# Side-chain swaps in a minibinder against a YCII-related domain-containing protein

The target is a YCII-related domain-containing protein from leotiomyceta.

Target sequence: MSTEAHEPPKYEWLIVAPDYADVLKKRMAVRQSHFEGLQPGIKSGFWQMGGAFLSDVPKEGEPMKIIGSAMVALAATKEEVVERLKADVYNANGVWDLSKVQIYPFKWFR

Starting binder sequence: SPKPLEEMSIDELFHLLPEVRVNSPEALEIVKVLIEKLKKSDDKEDREVLPDIQNELKMLEAKIAEQEAAANQ

Computed backbone of the complex, before any changes:
């Protein structure tokens, strides 16, 4: 089987990973660990964009109401994305409810 | 927040922390104050997250020390 200069094509994936209810303390308790765990994927270009997913636009003087994470990944398969999410400290520490994760092939018009 | 960190409640500090950049001096100061308040808390959830937040402090201190060492080159 030939593998000469073979790289599978990569696609963009839009990810919405909802948090469990009432997990802000847990989320903040491992925030640094989560950010450090993302670094290899940020450096390699796997993670293209990410941030906190909010329930509403915050009013002036009021805190953000974080209800999960949203990301764009560049990966050959959805299974690669799922494995990265499962390996994250937010999954391991009961922050993300991956039973409710939404992952769609995505075309990012930049 | 307009008030000193030491006057903020545990809940206020947890809500403030995502407003600042990861690996920032601001995050470090918030985490330091938060740890001292969590040590005194009777709340079960607060007690459960304290070890993780103490680990976060160690990571922040190490990251800031790296930044200072690089700036001195």
């Amino acid at each position: 089987m030939s593998t000469e200069a073979h790289e599978p094509p990569k696609y963009e994936w839009l990810i919405v990973a909802p948090d469990y209810a009432d997990v802000l303390k847990k989320r903040m308790a491992v925030r640094q660990s989560h950010f450090e765990g993302l670094q290899p994927g940020i450096k390699s270009g796997f993670w293209q964009m990410g941030g906190a997913f909010l329930s509403d636009v915050p009013k002036e003087g009021e805190p953000m109401k974080i209800i999960g994470s949203a990301m764009v990944a560049l990966a050959a398969t959805k299974e690669e994305v799922v494995e990265r999410l499962k390996a994250d400290v937010y999954n391991a520490n009961g922050v993300w409810d991956l039973s409710k994760v939404q992952i769609y092939p995505f075309k990012w018009f930049r | 927040s307009p008030k000193p960190l030491e006057e903020m409640s545990i809940d206020e500090l947890f809500h403030l922390l995502p407003e600042v950049r990861v690996n920032s001096p601001e995050a470090l100061e918030i985490v330091k104050v938060l740890i001292e308040k969590l040590k005194k808390s009777d709340d079960k959830e607060d007690r459960e997250v304290l070890p993780d937040i103490q680990n976060e402090l160690k990571m922040l201190e190490a990251k800031i020390a790296e930044q200072e060492a690089a700036a001195n080159q």

All structures and binding effects described here are computed rather than measured, and may be mistaken.

## 1. H15W+R21E

Binder H15, in helix 1, rests against target L24 and P63, while the binder's loop residue R21 only grazes target R31. H15W+R21E is predicted to bind on par with the starting design, which is retained. W15 has the same partners as histidine, and E21 remains marginal. Position 15 appears to have room for a larger ring, and position 21 may be too peripheral for its charge to matter.

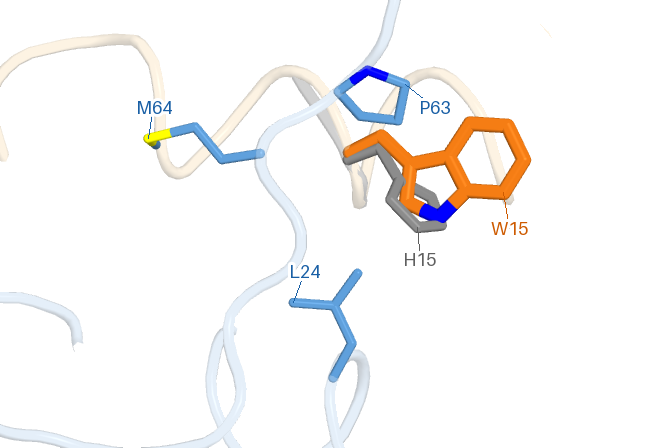
H15W beside target L24, P63 and M64, with the old side chain gray, the new one orange and target residues blue. These views use one predicted model apiece and draw its polar contacts as dashes; a bond that most other predictions lack is treated as absent in the text.

## 2. E19L+V49D

Binder E19 lies against target M64 and hydrogen-bonds to its backbone; V49, in binder helix 3, contacts target K25 and K26. This mutant is modelled as a far weaker binder than the starting design. L19 still touches M64 but cannot form the hydrogen bond, and D49 scarcely reaches K25. Binder P18, V22 and D52 also lose contacts. The lysines may favor a nonpolar partner for their aliphatic stems here, although either swap could be responsible.

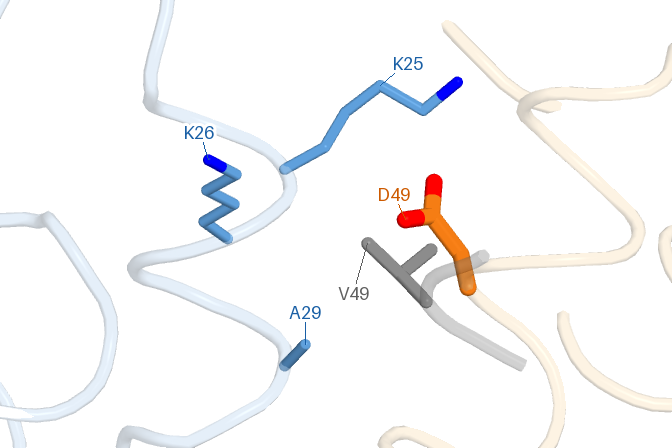
V49D with target K25, K26 and A29.

## 3. D52F+L60A

In binder helix 3, D52 sits against target A29 and V30, and L60 against target Q32. The mutant shows reduced predicted binding relative to the start. F52 keeps the same neighbors, whereas A60 falls short of Q32. Binder E56 gains a salt bridge to target R31, but packing thins at binder P18, V49 and E56. The bulky ring, the shortened side chain or both may unsettle the helix.

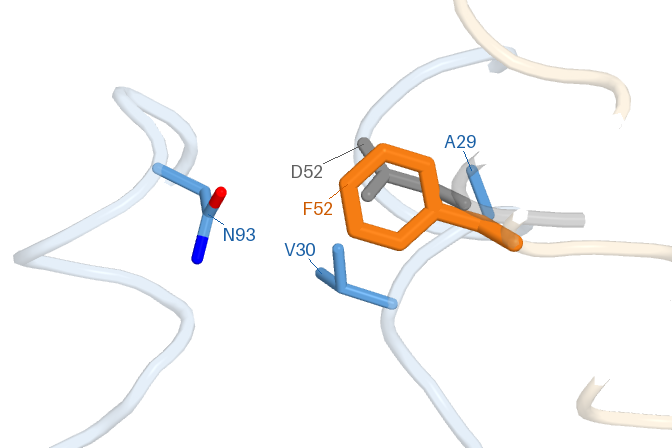
D52F with target A29, V30 and N93.

## 4. P18I+L60Y

Binder P18 nestles among target M28, M64 and I66, and binder L60 touches target Q32. With P18I+L60Y, the binder is expected to match the starting design, which stays in place. I18 additionally reaches target L24, and Y60 adds a backbone hydrogen bond with Q32, while binder E19 no longer lies against M64. Both replacements seem tolerated, with gains and losses perhaps cancelling.

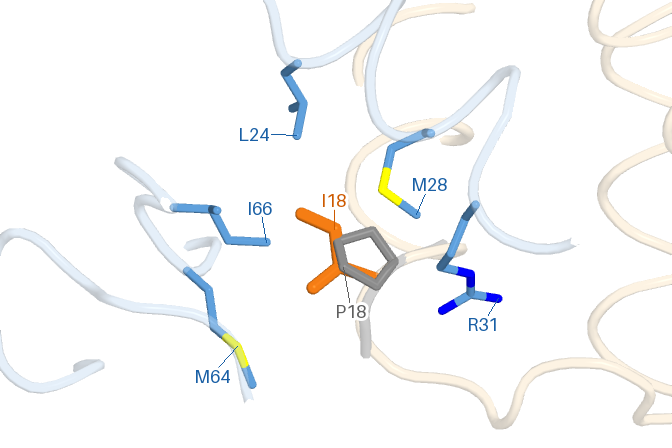
P18I with target L24, M28, R31, M64 and I66.

## 5. F14V+L60I

F14, in binder helix 1, covers target K25 and M28, and binder L60 meets target Q32. As a variant of the starting design, F14V+L60I is computed to be about equally effective, and is not kept. V14 exchanges M28 for target L24, I60 stays on Q32, and binder V49 loses target K26. The aromatic ring at position 14 thus appears dispensable.

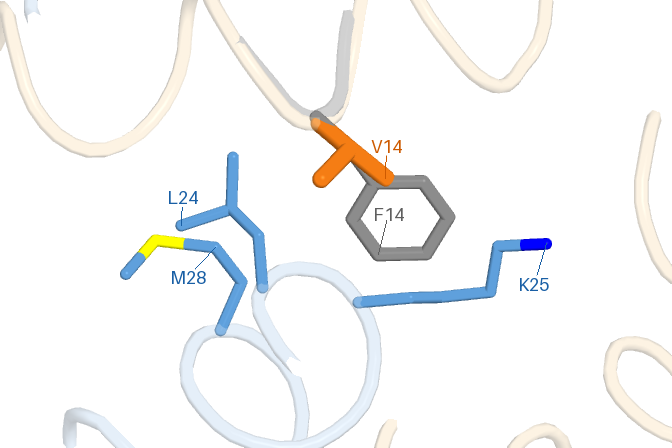
F14V with target L24, K25 and M28.

## 6. L17F+D46P

Binder L17 contacts target M28 and makes a backbone hydrogen bond to target R31; binder D46 forms a salt bridge with target K25. The mutant shows weaker modelled binding than the start. F17 preserves leucine's interactions and also leans on R31. P46 touches K25 without pairing with its charge, while binder V49 loses K25 and binder P18 loses target M64. The missing salt bridge, a proline in helix 3 or crowding by F17 could each contribute.

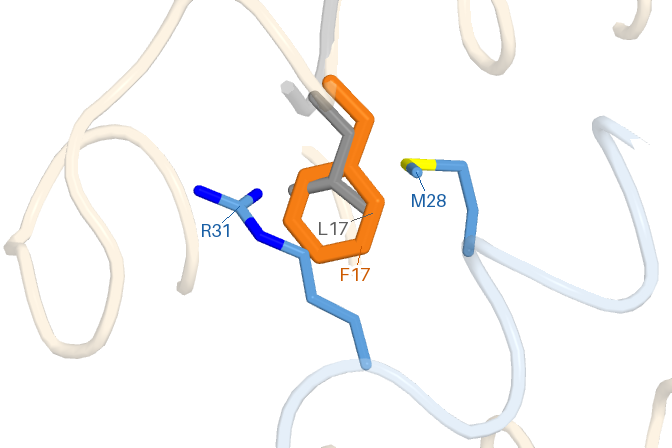
L17F with target M28 and R31.

## 7. P18W+E56F

Binder P18 fits against target M28, M64 and I66. Binder E56 contacts target A29, V30 and Q32, and hydrogen-bonds to the target backbone from R31 to S33 and to the S33 side chain. P18W+E56F gives a far poorer predicted binder than the start. No reliable bound arrangement emerges, so new contacts cannot be assigned. Tryptophan may be too large for its site, and phenylalanine cannot reproduce glutamate's hydrogen bonds.

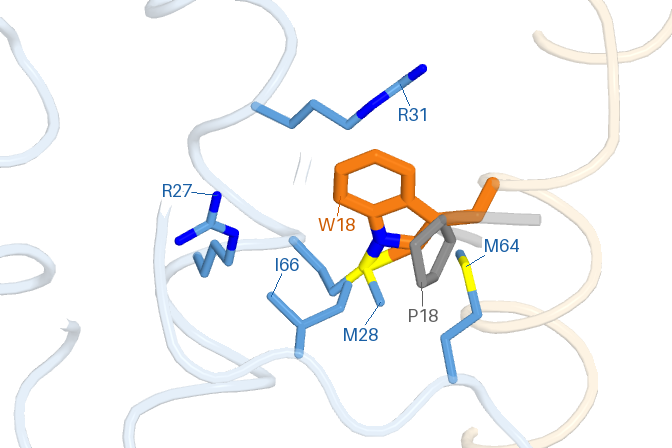
P18W with target R27, M28, R31, M64 and I66.

## 8. E19A+D43V

Binder E19 touches target M64 and bonds to its backbone, while D43, in a binder loop, just brushes target K25. This mutant is predicted to be a weaker binder than the starting design. Neither new residue keeps a lasting contact. Binder P18 also loses M64, and binder V20 and V22 disengage from target R31. E19L accompanies similar losses, suggesting that glutamate helps position this region, though neither mutant isolates it.

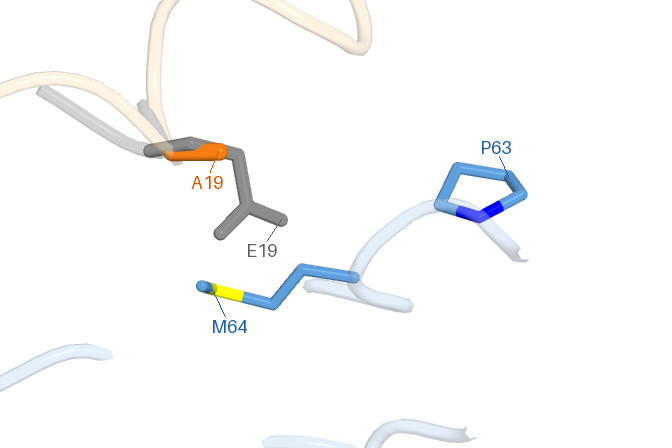
E19A with target P63 and M64.

## 9. I53V+E56Q

Binder I53 rests on target A29, and binder E56 hydrogen-bonds along target R31 to S33. The mutant shows improved predicted binding over the start and becomes the best design so far, with both swaps carried forward.

V53 remains on A29. Q56 lies against target Q32 and hydrogen-bonds to the backbone of target M28, A29 and Q32. Binder D43 gains a salt bridge to target K25, although binder V20 and V22 release R31. Unlike a carboxylate, an amide can donate hydrogen bonds to backbone carbonyls, which may suit this site. The smaller valine could also help the helices fit together.

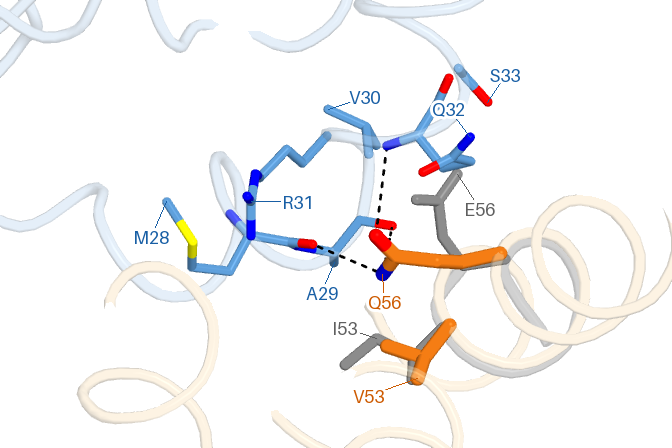
I53V+E56Q with target M28 through S33.

## 10. F14L+Q56Y

Binder F14 contacts target K25 and M28, and binder Q56 bonds to the target backbone at M28, A29 and Q32. F14L+Q56Y is predicted to be on par with the best design so far, and is not adopted. L14 adds target L24. Y56 lies against target M28, R31 and Q32 and hydrogen-bonds to R31, while binder L60 leaves Q32. Tyrosine's broad surface and polar tip may compensate for the lost backbone bonds.

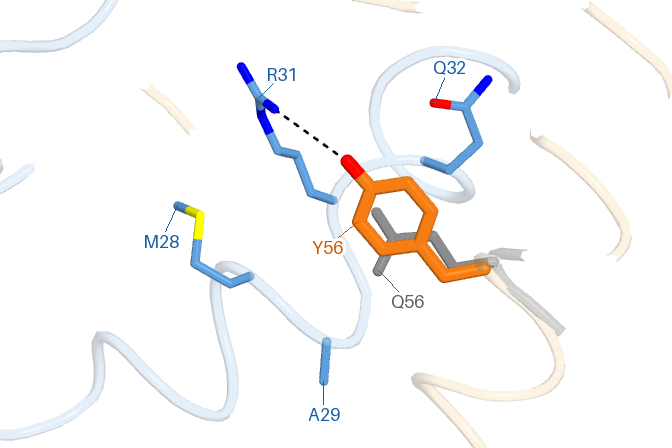
Q56Y with target M28, A29, R31 and Q32.

## 11. H15Y+M59Y

Binder H15 touches target L24 and P63, and binder M59 lies along target Q32 and S33. As a variant of the best design so far, this is a much weaker binder by prediction. Y15 retains histidine's partners. Y59 trades S33 for target E36, with a hydrogen bond, and binder D11 pairs with target K25, but binder Q56 loses its bond to the Q32 backbone. Since tryptophan seems tolerated at position 15, disturbance by Y59 is the likelier, though unproven, cause.

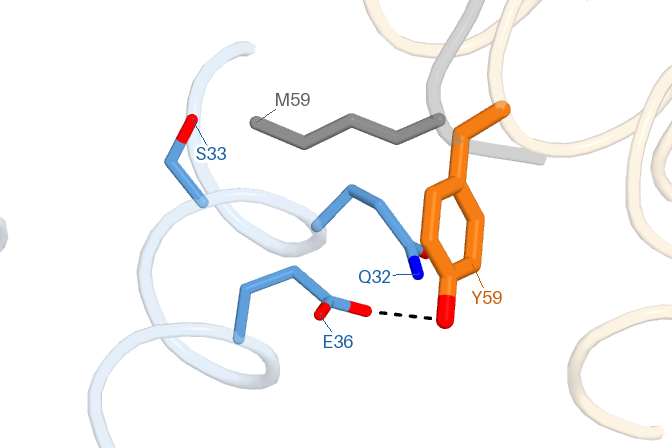
M59Y with target Q32, S33 and E36.

## 12. P18Y+D52F

Binder P18 adjoins target M28, M64 and I66. Binder D52 touches target A29 and V30 and, in this design, forms a salt bridge with target K26. The mutant shows greatly reduced computed binding against the best design so far.

Y18 reaches target R31 and hydrogen-bonds to target R27; F52 reaches target N93 but forfeits the salt bridge. Despite other new contacts, binder E19 detaches from M64 and binder D43 loses its pairing with target K25. A large ring at position 18 may displace its neighbor, although D52F also occurs in an earlier unfavorable mutant.

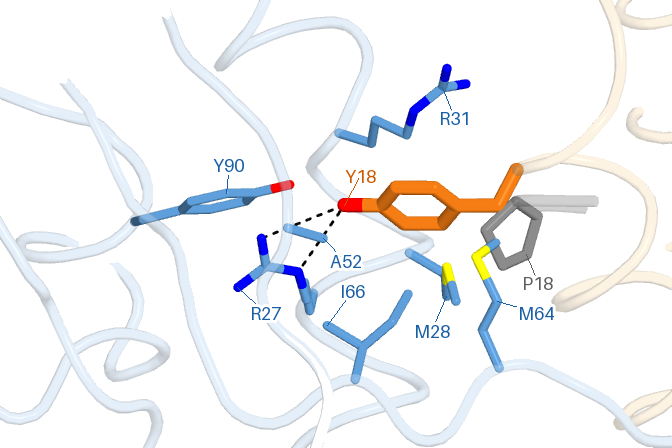
P18Y among target residues including R27, M28, R31, M64 and I66.

## 13. F14L+D52P

Binder F14 lies over target K25 and M28, while binder D52 engages target K26, A29 and V30. F14L+D52P leaves expected binding level with the best design so far, and neither swap is kept. L14 again adds target L24, and P52 retains only A29. Binder E45 and Q56 gain interactions as binder D43 and L60 lose them. The salt bridge to K26 appears inessential, so bulk seems a more plausible drawback of F52 than lost charge.

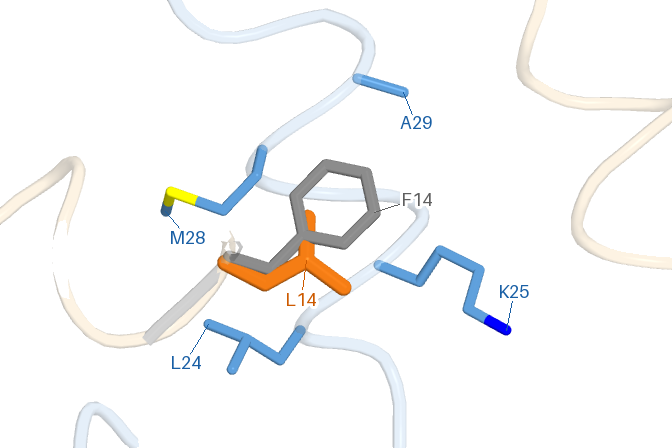
F14L with target L24, K25, M28 and A29.

## 14. N23G+D52N

The binder's loop residue N23 hydrogen-bonds to target Q32, and binder D52 pairs with target K26 beside A29 and V30. The mutant is modelled as a stronger binder than the best design so far and replaces it, so both swaps are carried forward.

G23 bonds to Q32 through the backbone. N52 keeps A29 and V30 and exchanges the salt bridge for a hydrogen bond to target N93. Binder V20 and V22 recover target R31, while binder D43 loses its bridge to target K25. Glycine may let the loop settle closer, and the amide may suit N93, but their contributions cannot be separated.

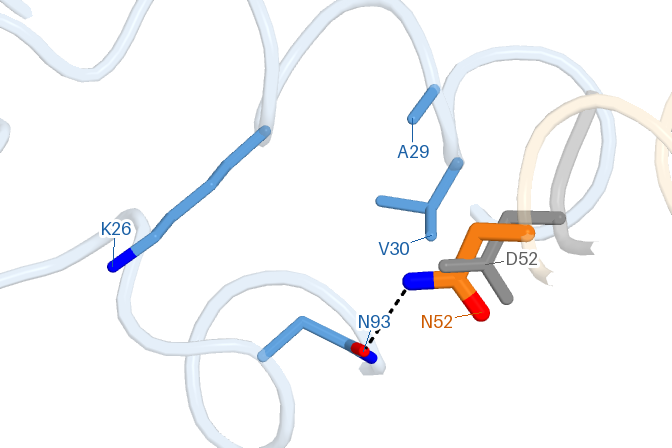
D52N with target K26, A29, V30 and N93.

## 15. D11Q+F14E

Binder D11 has no persistent target partner at this stage, whereas binder F14 covers target K25 and M28. The mutant shows essentially unchanged predicted binding, and the best design so far stands. Q11 remains unengaged. E14 gives up M28 but stays against K25 and forms a salt bridge with it, which may offset the lost nonpolar contact.

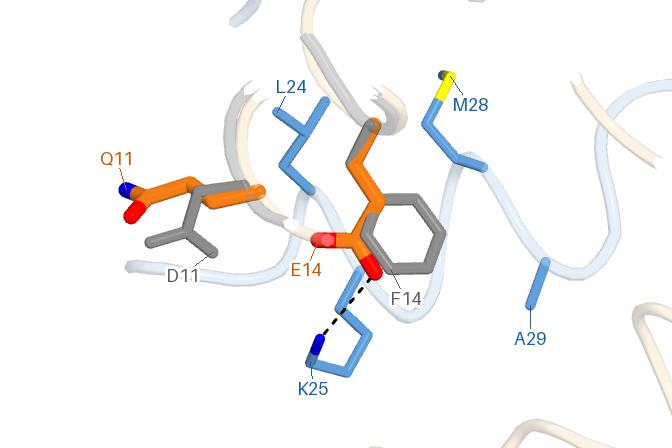
D11Q+F14E with target L24, K25, M28 and A29.

## 16. L17Q+L60I

Binder L17 meets target M28 and has a backbone hydrogen bond to target R31; binder L60 touches target Q32. L17Q+L60I yields a poorer predicted binder than the best design so far. Both new residues preserve these interactions, and binder P18 and V22 gain contacts, but binder N52 loses its bond to target N93. The contacts offer no clear explanation. Because L60I seems tolerated alongside F14V, suspicion falls on placing polar glutamine against methionine.

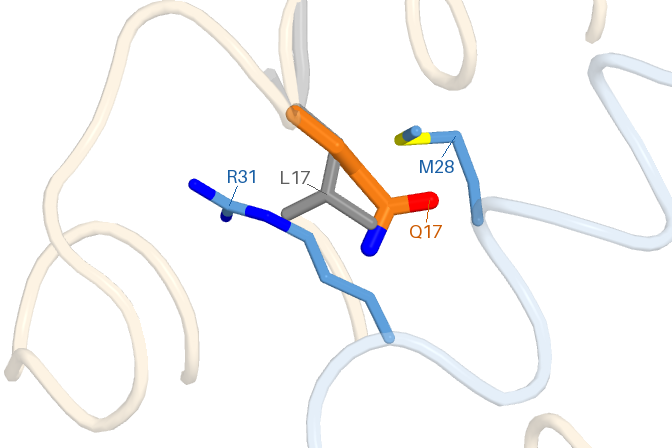
L17Q with target M28 and R31.

## What the predictions favor

The best design overall is N23G+D52N+I53V+E56Q. It is predicted to bind far better than the start, and its interface is modelled with confidence.

Final binder sequence: SPKPLEEMSIDELFHLLPEVRVGSPEALEIVKVLIEKLKKSDDKEDREVLPNVQNQLKMLEAKIAEQEAAANQ

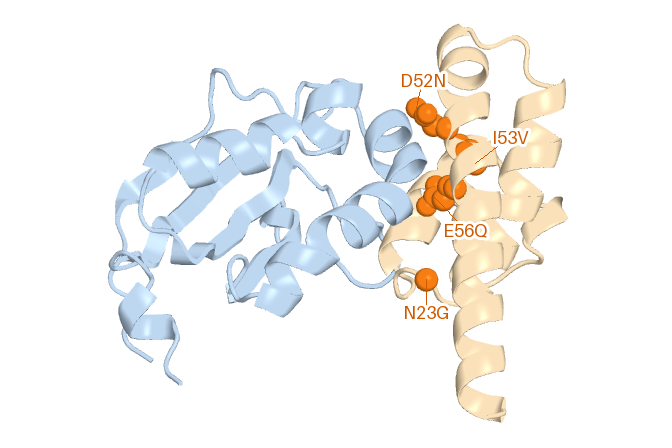
The final complex, with the target pale blue, the binder pale orange and side chains that differ from the start as orange spheres.

Binder helix 3 follows the target from K25 to E36. The predictions favor compact nonpolar residues, V49 and V53, against target A29, and neutral hydrogen-bonding groups nearby: N52 toward target N93 and Q56 toward the target backbone, with tyrosine also tolerated at 56. Binder M59 and L60 cover target Q32. Charges flank this stretch, with binder D46 pairing with target K25 and binder K63 with target E36.

In binder helix 1, modest nonpolar side chains suit target M28: leucine at 17, and proline or isoleucine at 18. Position 14 accepts varied chemistry, and position 15 accepts histidine or tryptophan against target L24 and P63. The following binder loop, with glycine at 23, holds target R31, Q32 and F35.

Because every swap is paired with another, the cautions remain inferences. In the binder, the predictions disfavor large aromatic rings at 18, 52 and 59, aspartate at 49, proline at 46, and phenylalanine or glutamine at 17. They also favor keeping E19, although it is not among the final design's steady contacts. Added contacts alone do not ensure better predicted binding, particularly when neighboring hydrogen bonds are lost.